Student: How can a nanobody grip a site where hydrophobic side chains lie among charges of both signs and exposed loop backbone? The target is a bacterial EndoU nuclease domain-containing protein from Bacillota.

Target sequence: MNIEKTYPNGVRTGNVPHHKTPSKRTGIGQSWFPENWTSKDIETAGQHIASQPNFASAKNGEVIFGDYNGVRVGVIKTDGKIGTIFPDGTKQP

Starting nanobody: QLQLVESGGGLVQAGGSMRLSCAASRNIRSFLMGWHRQAPGKQRELVAKILGGNTDYADSVKGRFTISRDNTKNTVYLQMNSLKVEDTAVYYCAAFDYALGENYWGQGTQVTVSS

Backbone model:
Amino acid sequence: MNIEKTYPNGVRTGNVPHHKTPSKRTGIGQSWFPENWTSKDIETAGQHIASQPNFASAKNGEVIFGDYNGVRVGVIKTDGKIGTIFPDGTKQP
Amino acid sequence: QLQLVESGGGLVQAGGSMRLSCAASRNIRSFLMGWHRQAPGKQRELVAKILGGNTDYADSVKGRFTISRDNTKNTVYLQMNSLKVEDTAVYYCAAFDYALGENYWGQGTQVTVSS
Repeated sequence: MNIEKTYPNGVRTGNVPHHKTPSKRTGIGQSWFPENWTSKDIETAGQHIASQPNFASAKNGEVIFGDYNGVRVGVIKTDGKIGTIFPDGTKQP
Repeated sequence: QLQLVESGGGLVQAGGSMRLSCAASRNIRSFLMGWHRQAPGKQRELVAKILGGNTDYADSVKGRFTISRDNTKNTVYLQMNSLKVEDTAVYYCAAFDYALGENYWGQGTQVTVSS
């Protein structure tokens, strides 16, 4: 993987040029949580964002942002529930 | 499964303005959308990206270019002001689907800035 940017909080952006799926090899959106974040931290961050009032009112397919443990986290609402959880690659505190 | 078509490129004098459009084949509400450019003999570089209401720009274009999106039209725009000869490049629309981890690219539109 190629790291293009590292935010002070440890969130990184980049791409995976040798991914077996061609559409994932080059790109603008691949991002990673800080290395010390566990799967449980990510899941808990997603639940925190989903507890915000703007998640309940959001449309399916909308991205809802919030901060958890110093990381700006995005959640895609899917079928009324938490979908994909990712760190915001465009803005960090 | 996502098609992107750029338009609005062409020839413009230095100091001028131009607006690029990128029409998507379906809803892009959850996508990170962006513009890249590639000048002859150079690597493709990020120009701007937008996710929700958040934007990010390459340092070389800050204050001159504005990315925006209209989700009802499935369209992304790049307003380019105060154009310089060094902005000459093929401009590519790009999308990233966070749900699938996949990137999509348009075919590109040529922007030529003459002195």

Tutor: It has to cover nonpolar surface while giving any buried polar group a partner. All structures and binding outcomes here are computed from modelled interfaces, not measured. Numbering runs sequentially along each chain, without an antibody scheme. Each trial mutates the parent sequence, meaning the best nanobody so far.

Student: What does K49S+A95V do, in CDR2 and CDR3?

Tutor: Predicted affinity decreases sharply. Binder Lys49 originally hydrogen-bonds to the backbone of target Gly89 and rests against target Thr90, while binder Ala95 grazes target Ile28. Serine has much less reach than lysine, and valine adds bulk. Either could matter, but the variant has no reliable pose to inspect.

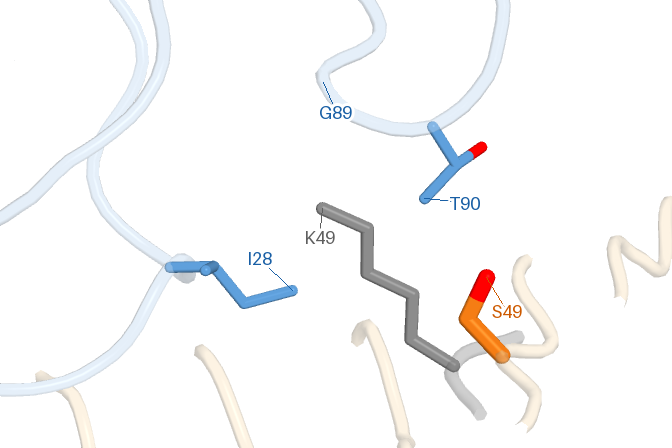
K49S, with the old side chain gray, the new one orange, and target Ile28, Gly89 and Thr90 blue. Each close-up shows one of several predicted models, with close polar atoms joined by dashes; some don't hold up in repeat predictions, and the text doesn't count them.

Student: What about L32I+L51I, in CDR1 and CDR2?

Tutor: It is predicted to bind worse. In the parent sequence, Leu32 lies against target Ile28 and Gly29, and Leu51 against target Phe65 and Phe86. Isoleucine is similarly hydrophobic but branches nearer the backbone, so shape may matter at one of these positions. The variant's placement is too uncertain to say which.

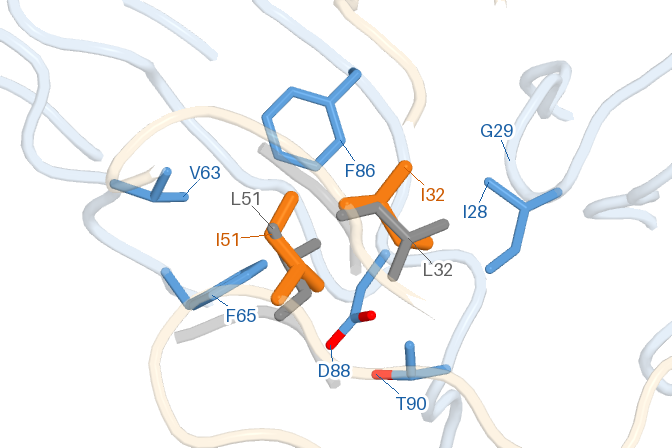
L32I+L51I near target Ile28, Gly29, Phe65 and Phe86.

Student: And S30D+Y98R, in CDR1 and CDR3?

Tutor: That pair is predicted to bind far worse. Binder Ser30 normally contacts target Ile76, and binder Tyr98 contacts target Phe86. No dependable pose emerges, but both mutations put a charge where the partner is nonpolar, and stripping water from those charges could be costly.

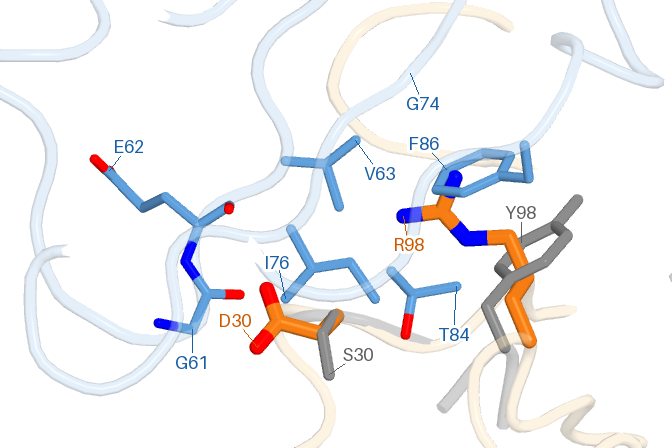
S30D+Y98R laid onto the earlier design's pose, near target Gly61, Glu62, Ile76 and Phe86.

Student: How does L100R fare in CDR3?

Tutor: Predicted affinity is about unchanged, so the parent sequence stays. Binder Leu100 makes a backbone hydrogen bond to target Lys24, whereas arginine finds no lasting partner. Nearby, binder Phe96 gains contact with target Thr26, and binder Asn103 trades hydrogen bonds to the backbone of target Ser23 and Thr26 for one to target Gly27. The leucine side chain seems to contribute little.

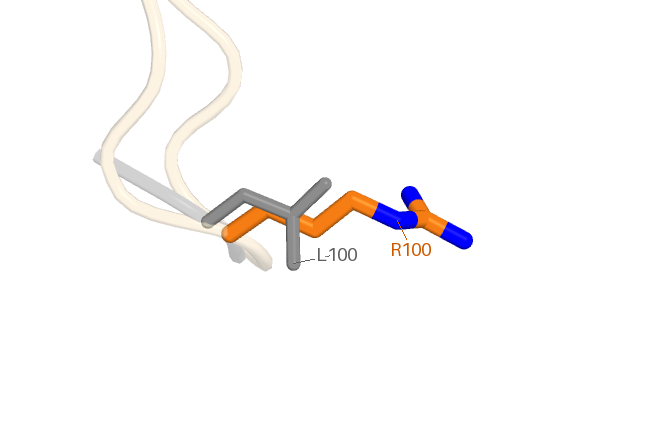
L100R, with no target residue close enough to be drawn.

Student: What happens with R29I+G101E, in CDR1 and CDR3?

Tutor: It is predicted to bind about equally well and is not kept. Binder Ile29 lies against target Gly61 and Glu62 as arginine does, without placing a positive charge near target Lys59. Binder Glu101 only brushes target Lys24 and Gln30. Removing the possible repulsion brings no evident benefit in this pairing.

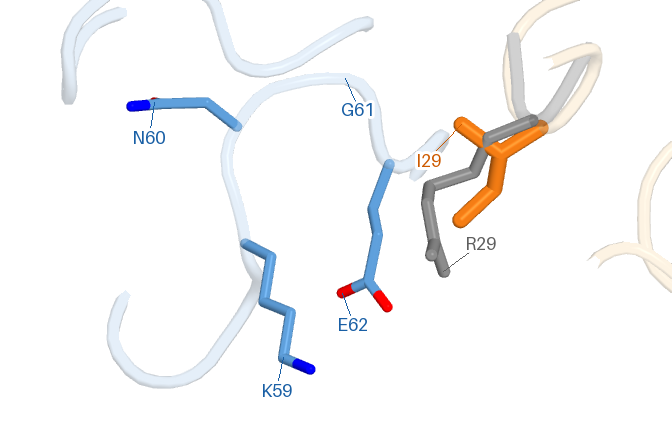
R29I beside target Lys59, Asn60, Gly61 and Glu62.

Student: And N54Y alone, in CDR2?

Tutor: Predicted affinity decreases. Binder Asn54 hydrogen-bonds to target Asp88, and a large aromatic ring probably cannot reproduce the small amide's geometry. That remains an inference, since the variant cannot be placed with confidence.

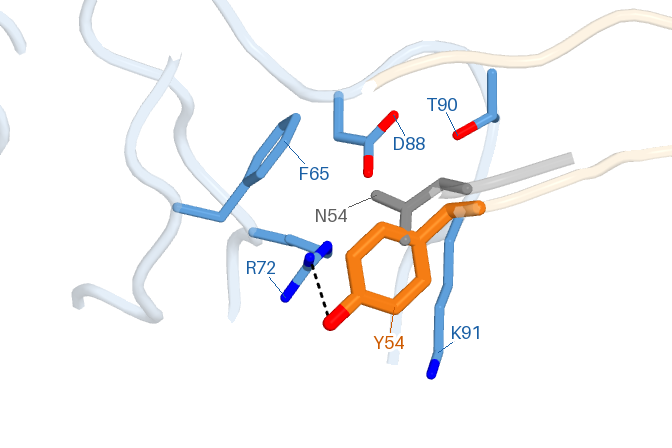
N54Y among target Phe65, Arg72, Asp88, Thr90 and Lys91.

Student: What does N54R+Y98W give?

Tutor: A large decrease in predicted affinity. It alters both the binder's hydrogen-bond partner for target Asp88 and its ring against target Phe86. Arginine could in principle pair with that aspartate, but target Arg72 and Lys91 are nearby and might repel it. Tryptophan also needs more room than tyrosine. With no trustworthy pose, neither explanation is established.

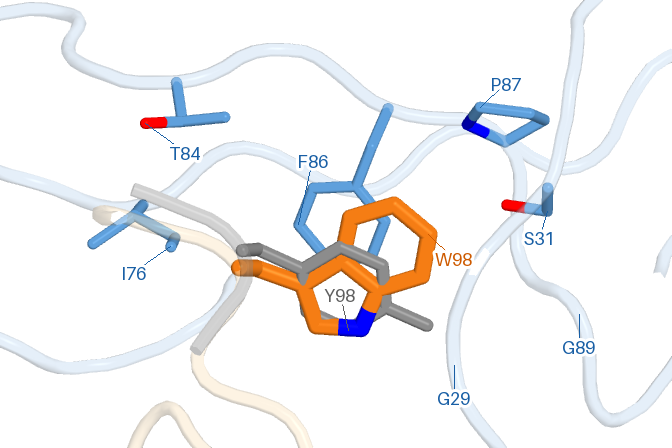
Y98W near target Ser31, Ile76, Thr84 and Phe86.

Student: How about S30V+N54R?

Tutor: This too is predicted to bind far worse, again with an uncertain pose. Valine enlarges binder position 30 beside target Ile76, while arginine replaces the amide that bonds to target Asp88. Two poor results with N54R cast suspicion on it, though neither isolates it.

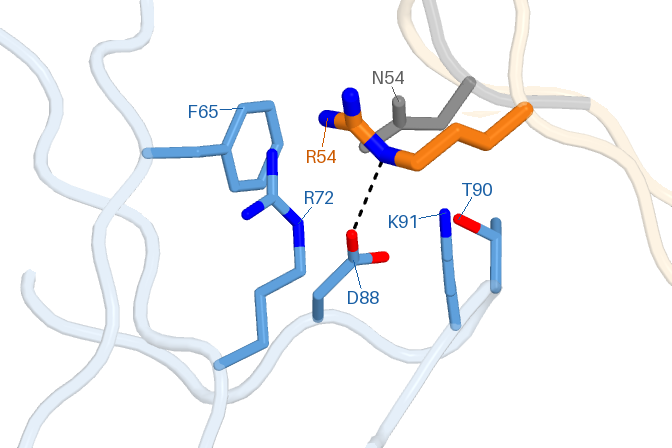
N54R near target Arg72, Asp88 and Lys91.

Student: What about K49N+N54D, both in CDR2?

Tutor: Predicted affinity increases, and both mutations enter the parent sequence. Binder Asp54 forms a salt bridge with target Arg72 and contacts target Lys91, which may outweigh sitting near the negative target Asp88. Binder Asn49 gives up lysine's hydrogen bond and scarcely reaches target Thr90. Elsewhere, binder Phe96 gains contact with target Ile28, and binder Asn103 rearranges its hydrogen bonds. The salt bridge is an attractive explanation, but the result belongs to the pair.

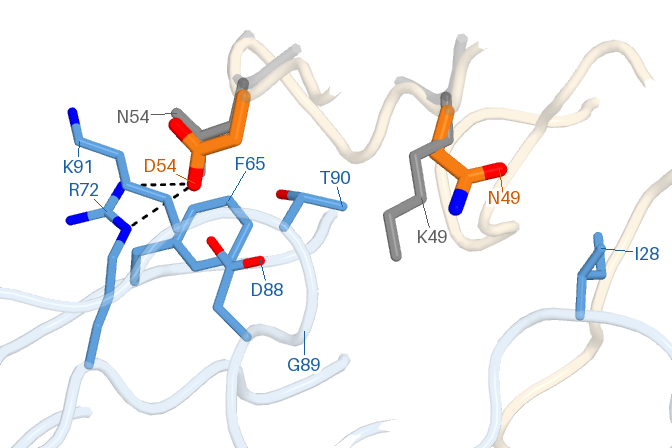
K49N+N54D with target Arg72, Asp88, Gly89, Thr90 and Lys91.

Student: From there, what does T55R+F96I do, in CDR2 and CDR3?

Tutor: It is predicted to bind much worse. Binder Phe96 spans target Ile28, Gly29 and Gln30, but isoleucine misses the glutamine. Binder Arg55 loses threonine's faint contact with target Thr90. Although some contacts appear elsewhere, binder His36 leaves target Ile28 and binder Asp54 leaves target Lys91. A flat ring may cover this stretch better, though T55R could share the blame.

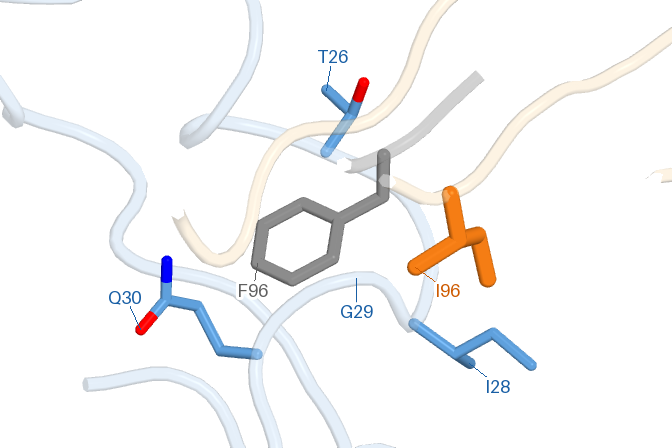
F96I against target Thr26, Ile28, Gly29 and Gln30.

Student: And N103S, in CDR3?

Tutor: Predicted affinity holds roughly steady, and asparagine stays. Serine preserves the contact with target Thr26 and the hydrogen bond to the backbone of target Gly27, and adds a bond between its own backbone and that of target Ser23. Either small polar residue appears to suit this loop.

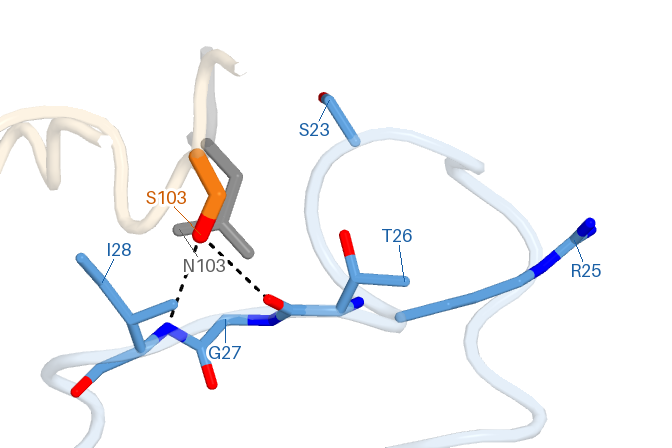
N103S beside target Ser23, Thr26, Gly27 and Ile28.

Student: What is the effect of L51Y?

Tutor: Predicted affinity decreases greatly. Binder Leu51 sits against target Phe65 and Phe86. Tyrosine keeps the former but loses the latter, instead touching target Val63 and hydrogen-bonding to its backbone. The nanobody shifts, and its Arg29 and Ser30 lose contacts with target Gly61, including a backbone hydrogen bond. The ring is probably too large, so a new local bond comes at a cost to CDR1.

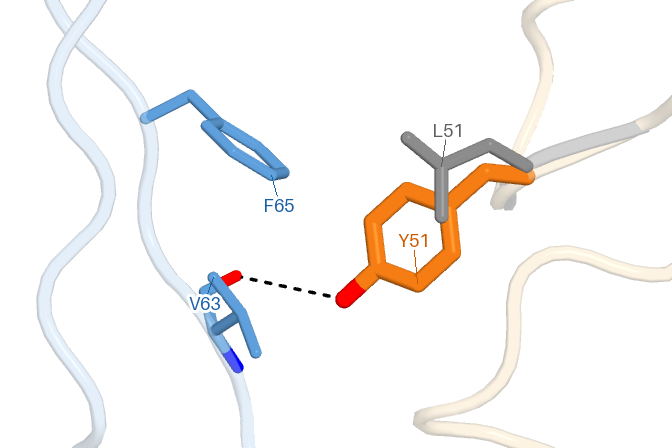
L51Y with target Val63 and Phe65, the old binder laid onto the new pose.

Student: And L51I by itself?

Tutor: That is predicted to bind better and is carried forward. Binder Ile51 retains target Phe65 and Phe86 while adding target Val63 and Thr90, suggesting that its branching fills the patch more fully at the same size. The earlier loss with L32I+L51I may therefore reflect L32I, although the parent sequence also differs between those trials.

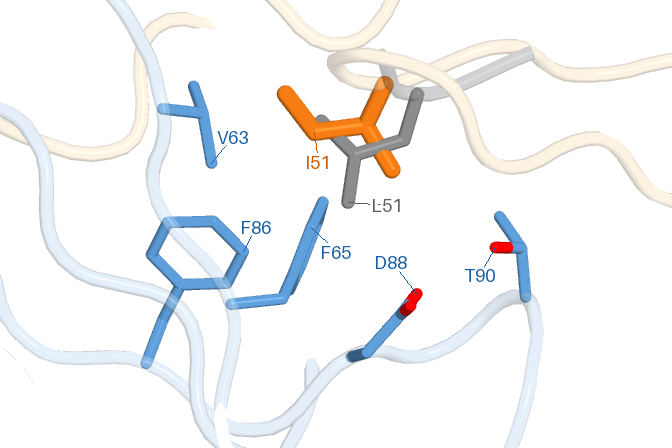
L51I among target Val63, Phe65, Phe86 and Thr90.

Student: How does R29I+A99E compare, in CDR1 and CDR3?

Tutor: There is little change in predicted affinity, and neither mutation is kept. Binder Ile29 again preserves contact with target Gly61 and Glu62. Binder Glu99 hydrogen-bonds to target Thr78, where alanine only skims target Thr84, but binder Ser30 loses its backbone bond to target Gly61. Gain and loss may cancel.

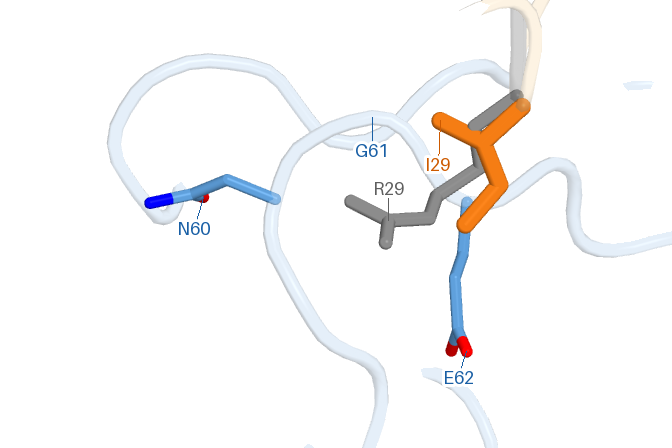
R29I next to target Asn60, Gly61 and Glu62.

Student: What about A99H+G101E, both in CDR3?

Tutor: Predicted affinity increases, making this the parent sequence. Binder His99 remains marginal against target Thr84, as does binder Glu101 against target Lys24 and Gln30, so their own contacts do not explain the gain. Binder Tyr98 now reaches target Ile76, which hints at an indirect effect on the loop.

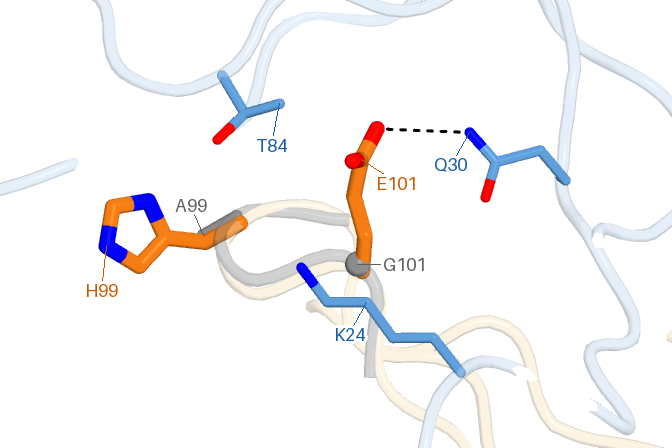
A99H+G101E near target Lys24, Gln30 and Thr84.

Student: And T55S+Y98W?

Tutor: The variant is predicted to bind worse. Binder Ser55, like threonine, hardly meets target Thr90. Binder Trp98 keeps target Phe86 but exchanges target Ile76 for target Ser31. Losing that hydrophobic partner is a plausible cause, though Y98W is not tested alone.

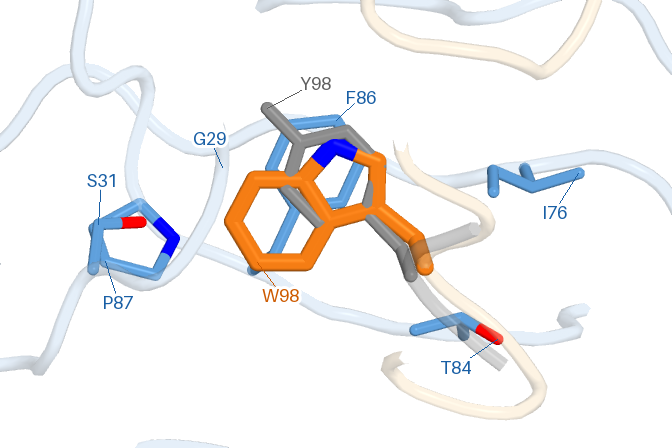
Y98W with target Ser31, Ile76 and Phe86.

Student: Which design comes out best overall?

Tutor: The one carrying K49N+L51I+N54D+A99H+G101E. It is predicted to bind far better than the start, with a confidently modelled interface.

Final sequence: QLQLVESGGGLVQAGGSMRLSCAASRNIRSFLMGWHRQAPGKQRELVANIIGGDTDYADSVKGRFTISRDNTKNTVYLQMNSLKVEDTAVYYCAAFDYHLEENYWGQGTQVTVSS

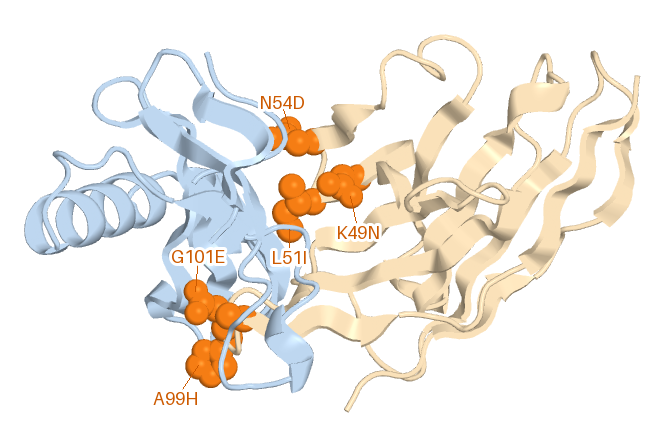
The whole final complex, with the target pale blue, the binder pale orange, and side chains that differ from the start as orange spheres.

Student: So what does this target want from a binder?

Tutor: In CDR2, the predictions favor a compact hydrophobe flanked by acidic residues. Binder Ile51 covers target Val63, Phe65 and Phe86, while binder Asp54 and Asp56 pair with target Arg72 and Lys5, respectively.

In CDR3, they favor keeping two aromatic rings: binder Phe96 across target Ile28 to Gln30, and binder Tyr98 against target Ile76 and Phe86. Small polar residues suit the exposed backbone, with binder Ser30 at target Gly61 and asparagine or serine at binder position 103 along the target loop. Binder Leu32, His36 and Trp105 complete the packing around target Ile28 and Gly29. Binder positions 29 and 99 to 101 appear more permissive, with His99 and Glu101 favored together.

The predictions argue most directly against tyrosine at binder position 51 or 54. Less certainly, because the evidence comes from paired mutations, they also disfavor arginine at 54 and the replacements tried for binder Ser30, Leu32, Phe96 and Tyr98.